The target is precorrin-6x reductase from Rhodobacterales, an enzyme of vitamin B12 biosynthesis. Its site is mostly helical, a patch of leucines bordered by histidines and acidic side chains.

Target sequence: MILLLAGTTQARNLADHLGEAGIKAIVRMPEEAEPLEGVIAVEEVTAVIDASPACSDLTAESFALCEARGLPYLRFERAALRSRPGDMWQASDAEALATLIPEGARVTCSEPRLHDRITEGLPGRELYVLAGEVLSDQPTDWLVVFGTESHRELLEAARERSIHVAFLSCPPPPGATRREHLLDALEWAESHAMASGDLM

The starting minibinder, 84 residues long: SLMQRFRIAARLLAIKIKSGEPEEIEEDQEDFIQSAEDNGELEEAKGIEEEVVEEIAEEEADDEELGEALRAVMLDLLRKVRAR

Here is the predicted structure of the unmutated complex.
Amino acid sequence: MILLLAGTTQARNLADHLGEAGIKAIVRMPEEAEPLEGVIAVEEVTAVIDASPACSDLTAESFALCEARGLPYLRFERAALRSRPGDMWQASDAEALATLIPEGARVTCSEPRLHDRITEGLPGRELYVLAGEVLSDQPTDWLVVFGTESHRELLEAARERSIHVAFLSCPPPPGATRREHLLDALEWAESHAMASGDLM
Amino acid sequence: SLMQRFRIAARLLAIKIKSGEPEEIEEDQEDFIQSAEDNGELEEAKGIEEEVVEEIAEEEADDEELGEALRAVMLDLLRKVRAR
Repeated sequence: MILLLAGTTQARNLADHLGEAGIKAIVRMPEEAEPLEGVIAVEEVTAVIDASPACSDLTAESFALCEARGLPYLRFERAALRSRPGDMWQASDAEALATLIPEGARVTCSEPRLHDRITEGLPGRELYVLAGEVLSDQPTDWLVVFGTESHRELLEAARERSIHVAFLSCPPPPGATRREHLLDALEWAESHAMASGDLM
Repeated sequence: SLMQRFRIAARLLAIKIKSGEPEEIEEDQEDFIQSAEDNGELEEAKGIEEEVVEEIAEEEADDEELGEALRAVMLDLLRKVRAR
């Protein structure tokens, strides 16, 4: 049984194609409270694909469980968007944002969990969470995102308005296998399903 | 293997053809090319014969109309691969 950690568009796409390929998979959403360790044991999980949102707590937890049990682990995450000449885009971690973003700055966070992650490190800034899916007409000095392809339209709007962008990075699990393309994730899943007998 | 990757690509493209989303077709084609580059397989992919991708399209399509559309999209993919 493949365990798919979901909560992204790429995870939904992967789940659909696993079903069509006849590969046995269990989909787990980030909100589910059941311990991963219990799911792995009960469902006889033989491989884990972590397609959970960027900087999810599930990434560290699931990788550690896979290491401890000798289970194959894949991190499936789309590549970050590349900047163009003239873009004011910078990579950072949560603790370093205070060196980039001056006090008094108006900061829009792309989502609530990002806001929650950075608020403690950014005293004296005006932090807002994006309302809806588009950048508002209100002045904003900095946009903070996880730097995924899912922010393409938002980042284009920031570019047009000359807004600074900080991409919050989270260190990947050391030595974890990673794939950025759906095709490569499917190939990995098919190989492990064939080896483990997880075909329907 | 490179053949399996072309088969997976055909499955992905067949779904997008059925949904009628032409921008998604081009995105999936570009994703294939980027994956081939990242895996160091781009030059080998340029050598795949048109007949091979046509056969894959016929095998992966479940009706004649989809088969013709998928064949056209797979040949266009191979053309884009060779132009890269």

Every structure and outcome here is computed rather than measured, so take each effect on binding as a model's plausible guess.

At the start, binder Ile8, Leu12 and Phe32 cover target Leu182, Leu183 and Leu186, while binder Arg5 and Arg11 pair with nearby acids. Each round mutates the best design so far, called the parent.

What do Phe32 to Arg and Asn39 to Ser do to affinity? Predicted affinity falls sharply, and the binder cannot be placed reliably. In the parent, Phe32 rests on target Leu183 and Asn39 hydrogen-bonds to target Asp184. A charge is a poor partner for leucine, and serine may be too short to reach the acid, so either could be responsible.

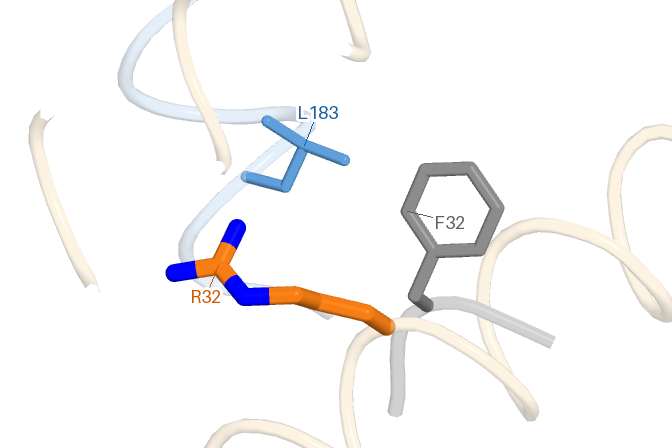
Phe32 to Arg beside target Leu183, with the old side chain gray, the new one orange and the target blue. Only one of the repeated predictions is pictured each time, with dashes for its possible hydrogen bonds; the text goes by what most predictions agree on, which may be fewer bonds.

Which binds more strongly, the parent or a variant with Ile15 to Asn and Asn39 to Val? The parent is predicted to, by far; the variant has no dependable pose. Ile15 lies against target His17, and asparagine offers less nonpolar surface there. Valine's side chain cannot replace the hydrogen bond to target Asp184. Both losses may matter.

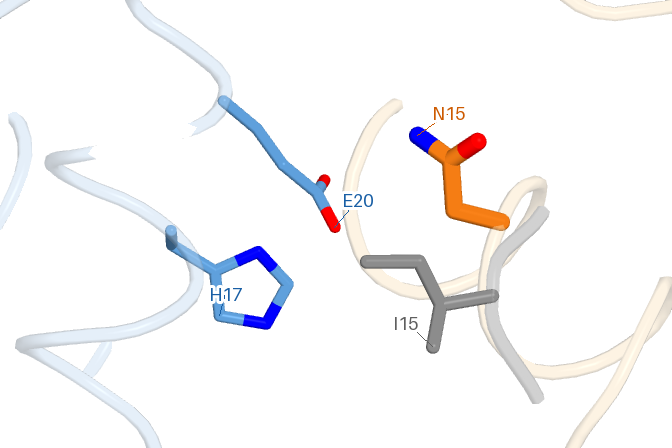
Ile15 to Asn, overlaid on the parent's pose, with target His17 and Glu20.

Suppose we make Gln34 to Phe and Ser35 to Glu: is that an upgrade? No, a large predicted downgrade, with no trustworthy complex. Gln34 only grazes target His181, whereas Ser35 sits against it and hydrogen-bonds to target Asp184. Suspicion falls on placing an acid beside an acid, though this pair cannot settle it.

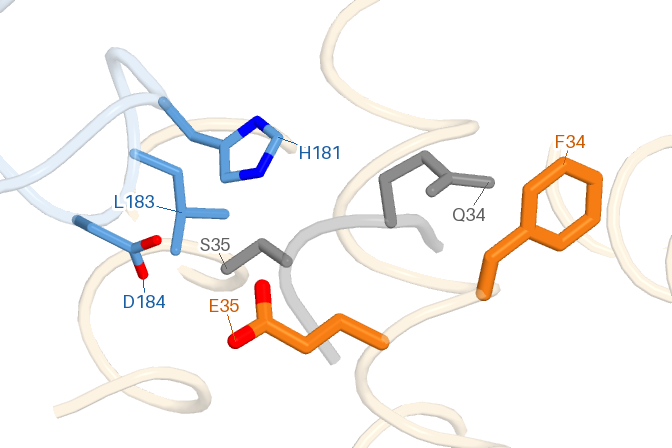
Gln34 to Phe and Ser35 to Glu, overlaid on the parent's pose, with target His181, Leu183 and Asp184.

Does binding survive Ile8 to Arg and Ser35 to Glu intact? No, modelled binding weakens greatly and the pose becomes uncertain. Ile8 nestles among target Leu183, Leu186 and Glu187. Arginine brings charge to that partly nonpolar spot, possibly compounding trouble from the glutamate.

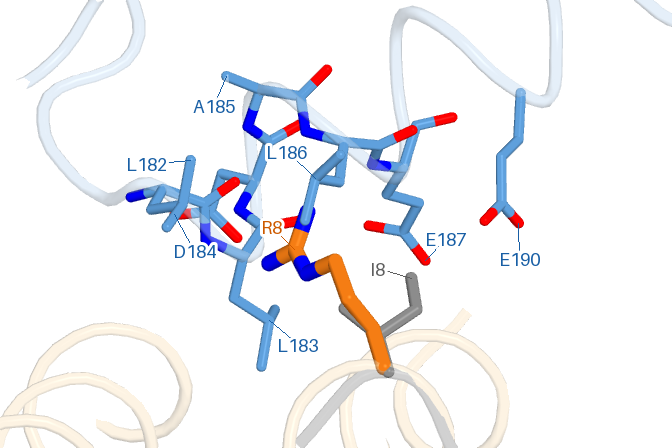
Ile8 to Arg, overlaid on the parent's pose, with target residues including Leu183, Leu186 and Glu187.

How does affinity respond to Asp31 to Trp with Phe32 to Ile? It drops steeply in the prediction, leaving no clear docking arrangement. Asp31 hydrogen-bonds to target His181, where tryptophan may be too bulky. Isoleucine stays nonpolar but may not reach target Leu183 as the ring does.

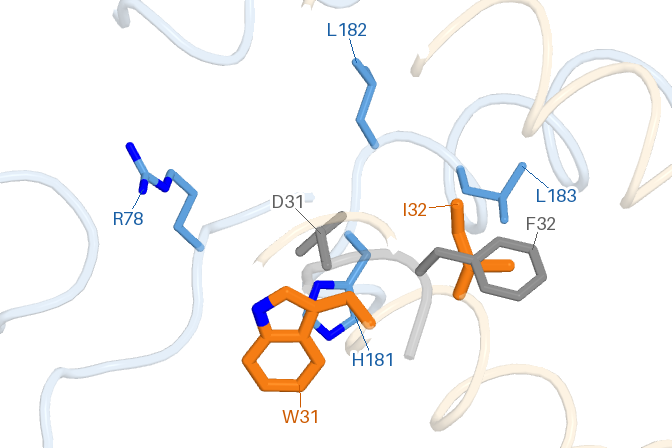
Asp31 to Trp and Phe32 to Ile with target Arg78, His181, Leu182 and Leu183.

How does Ser19 to Arg rank against the parent? The variant is predicted to bind more strongly and becomes the parent. Serine makes no lasting contact, while the longer, positive arginine forms a salt bridge with target Asp16. Binder Ile15 also gains contact with target Glu20, and binder Asp31 hydrogen-bonds to the backbone of target Leu183, so the benefit may be partly indirect.

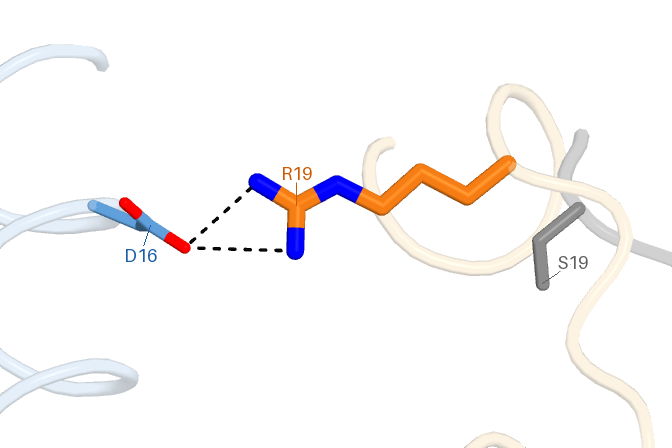
Ser19 to Arg with target Asp16.

Would Ile15 to Tyr be an upgrade? Yes, a large predicted one, and it is carried forward. Isoleucine touches target His17 and Glu20, tyrosine only His17. Elsewhere, binder Ser1 and Gln4 engage target Glu187, and binder Leu12 reaches target Leu183. Yet Arg19 loses its salt bridge, and binder Asp31 loses its hold on target His181. An aromatic ring may suit the histidine and reseat the helix, but the contacts do not fully explain so large a gain.

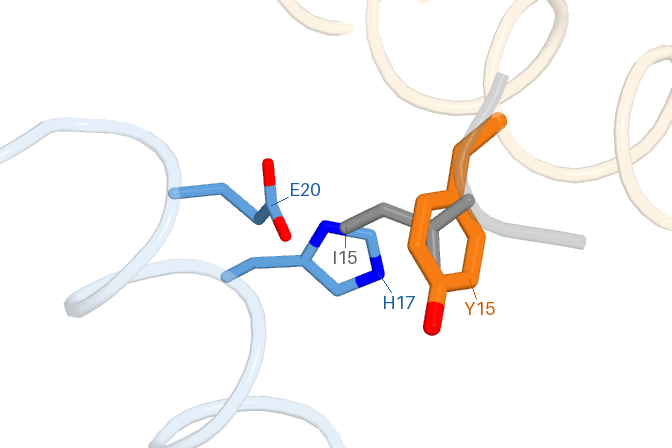
Ile15 to Tyr with target His17 and Glu20.

Does binding withstand Ser35 to Glu alone? No, it is predicted to weaken severely, with no reliable pose. In this parent, Ser35 touches target Leu183 and hydrogen-bonds to target Asp184. Glutamate probably crowds the first and repels the second. This mutation could therefore account for both earlier setbacks that include it.

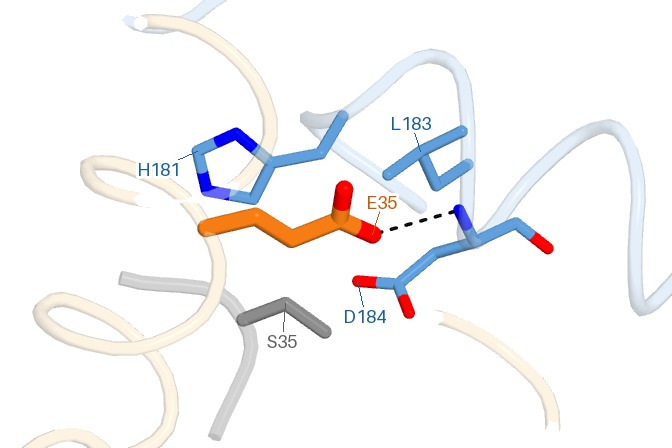
Ser35 to Glu with target His181, Leu183 and Asp184.

What happens to affinity when Ser35 to Glu comes with Asp38 to Glu? Computed affinity plunges, and the binder's placement is unresolved. Asp38 hydrogen-bonds to target His181 but sits near the like charge of target Glu180. Lengthening it keeps that charge and does not rescue Glu35; its own effect is unknown.

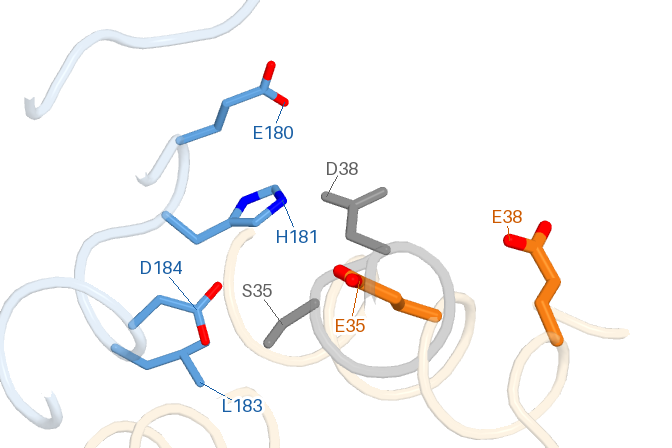
Ser35 to Glu and Asp38 to Glu, overlaid on the parent's pose, with target Glu180, His181, Leu183 and Asp184.

Which holds the target better, the parent or a variant with Arg5 to Asn and Asp31 to Tyr? The prediction strongly favors the parent and finds no convincing pose for the variant. Arg5 lies across target Leu183 and forms salt bridges with target Asp184 and Glu187, which a short, neutral asparagine cannot do. Asp31 now only brushes the target, so losing the arginine seems the likelier cause, though tyrosine's bulk may contribute.

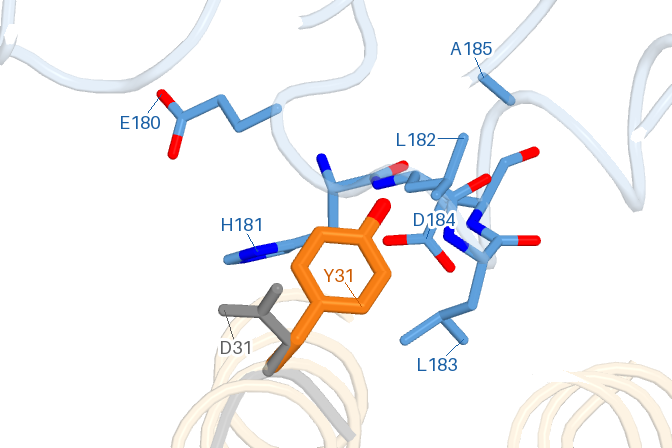
Asp31 to Tyr, overlaid on the parent's pose, with target residues including His181, Leu183 and Asp184.

Suppose we combine Ser35 to Glu with Asp62 to Glu: does that help? No, it is a steep predicted downgrade, without a settled pose. Asp62 lies in a binder loop with no stable target contact, so glutamate beside target Asp184 is again the simplest explanation.

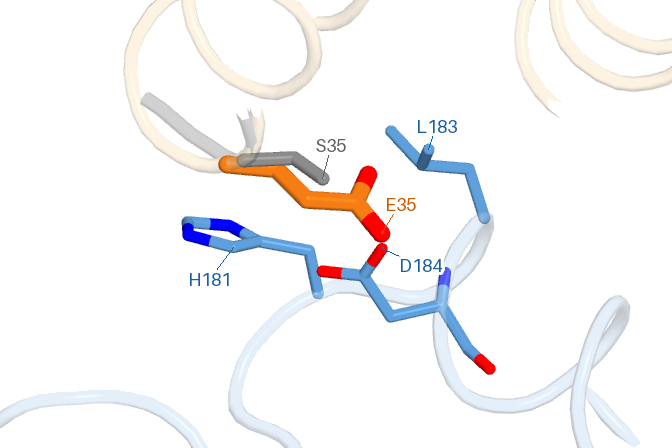
Ser35 to Glu, overlaid on the parent's pose, with target His181, Leu183 and Asp184.

Does binding come through Tyr15 to Phe intact? No, predicted binding is much weaker. The ring still meets target His17 and adds Glu20, but binder Ser1 and Gln4 release target Glu187, and binder Ser35 leaves target Leu183. The hydroxyl apparently matters, although it shows no hydrogen bond to the target that would explain why.

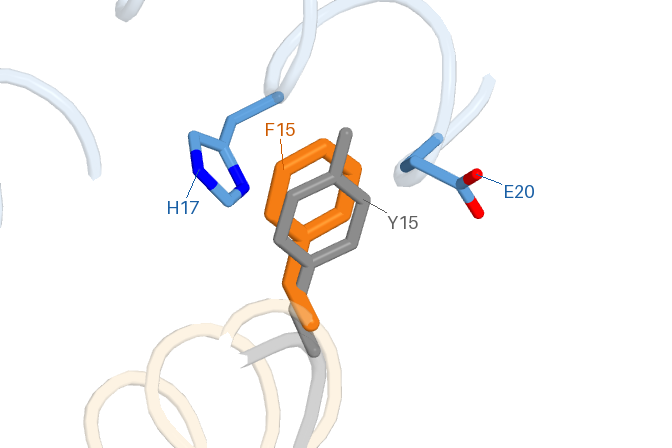
Tyr15 to Phe with target His17 and Glu20.

What is the effect of Ile8 to Arg together with Tyr15 to Phe? Predicted affinity decreases greatly. Arg8 forms salt bridges with target Glu187 and Glu190 but gives up isoleucine's contact with target Leu186, while Phe15 touches target Asp16, His17 and Glu20. Since Phe15 alone does badly, we cannot blame the arginine, but its salt bridges bring no rescue.

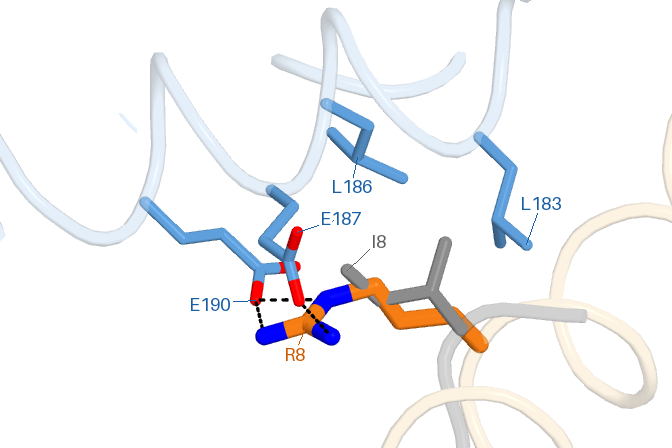
Ile8 to Arg with target Leu183, Leu186, Glu187 and Glu190.

Which ranks higher, the parent or a variant with Asp28 to Leu and Asp31 to Glu? The variant is modelled as stronger, and both mutations are kept. Asp28 has no consistent contact, whereas leucine settles against target Leu183, even as binder Ile8 and Leu12 withdraw from it. Asp31 hardly reaches the target, whereas the longer glutamate forms a salt bridge with target Arg78. Either or both could supply the gain.

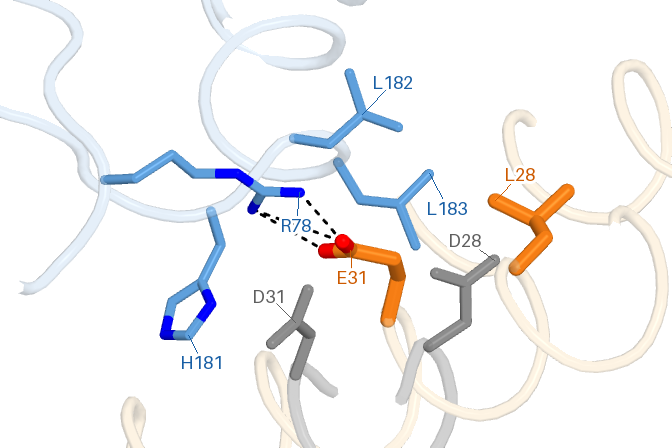
Asp28 to Leu and Asp31 to Glu with target Arg78, His181, Leu182 and Leu183.

Would swapping Leu28 to Tyr improve binding? No, it is a predicted downgrade, and leucine stays. Tyrosine contacts target Leu182 instead of Leu183. Binder Gln4 loses its hydrogen bonds to target Glu190 and Ser191, and binder Arg11 loses its bond to the backbone of target Ala21. The larger ring may shift the binder in its seat.

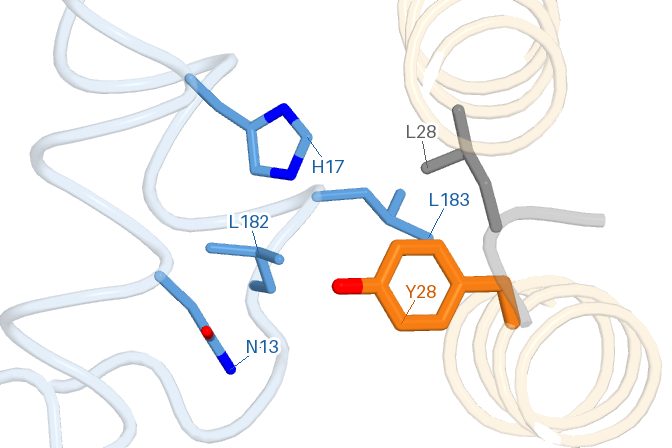
Leu28 to Tyr with target Asn13, His17, Leu182 and Leu183.

The best design overall carries Ile15 to Tyr, Ser19 to Arg, Asp28 to Leu and Asp31 to Glu. It ranks far above the start, with a confidently predicted interface.

Its sequence: SLMQRFRIAARLLAYKIKRGEPEEIEELQEEFIQSAEDNGELEEAKGIEEEVVEEIAEEEADDEELGEALRAVMLDLLRKVRAR

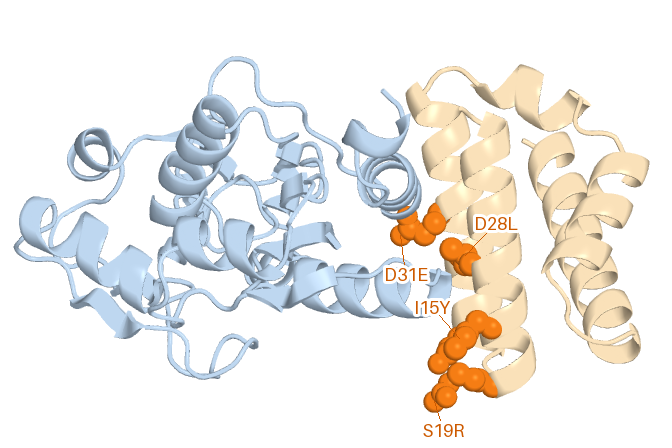
The final complex, with the target pale blue, the binder pale orange and side chains that differ from the start as orange spheres.

So what does this target want? The predictions favor nonpolar cover for its leucines, with binder Ile8 on target Leu186 and binder Ala9, Leu28 and Phe32 on target Leu183. Around them, binder Arg5, Arg11 and Lys16 pair with target acids, and the small, neutral Ser35 and Asn39 hydrogen-bond to target Asp184. They also favor tyrosine at binder position 15, and Leu28 together with a Glu31 that reaches target Arg78. Binder Arg19 helps when introduced, though its salt bridge does not persist.

The clearest things to avoid in the binder are glutamate at 35, phenylalanine at 15 and, less severely, tyrosine at 28. The predictions also favor keeping Arg5, Ile8, Phe32 and Asn39, although that evidence comes only from paired mutations.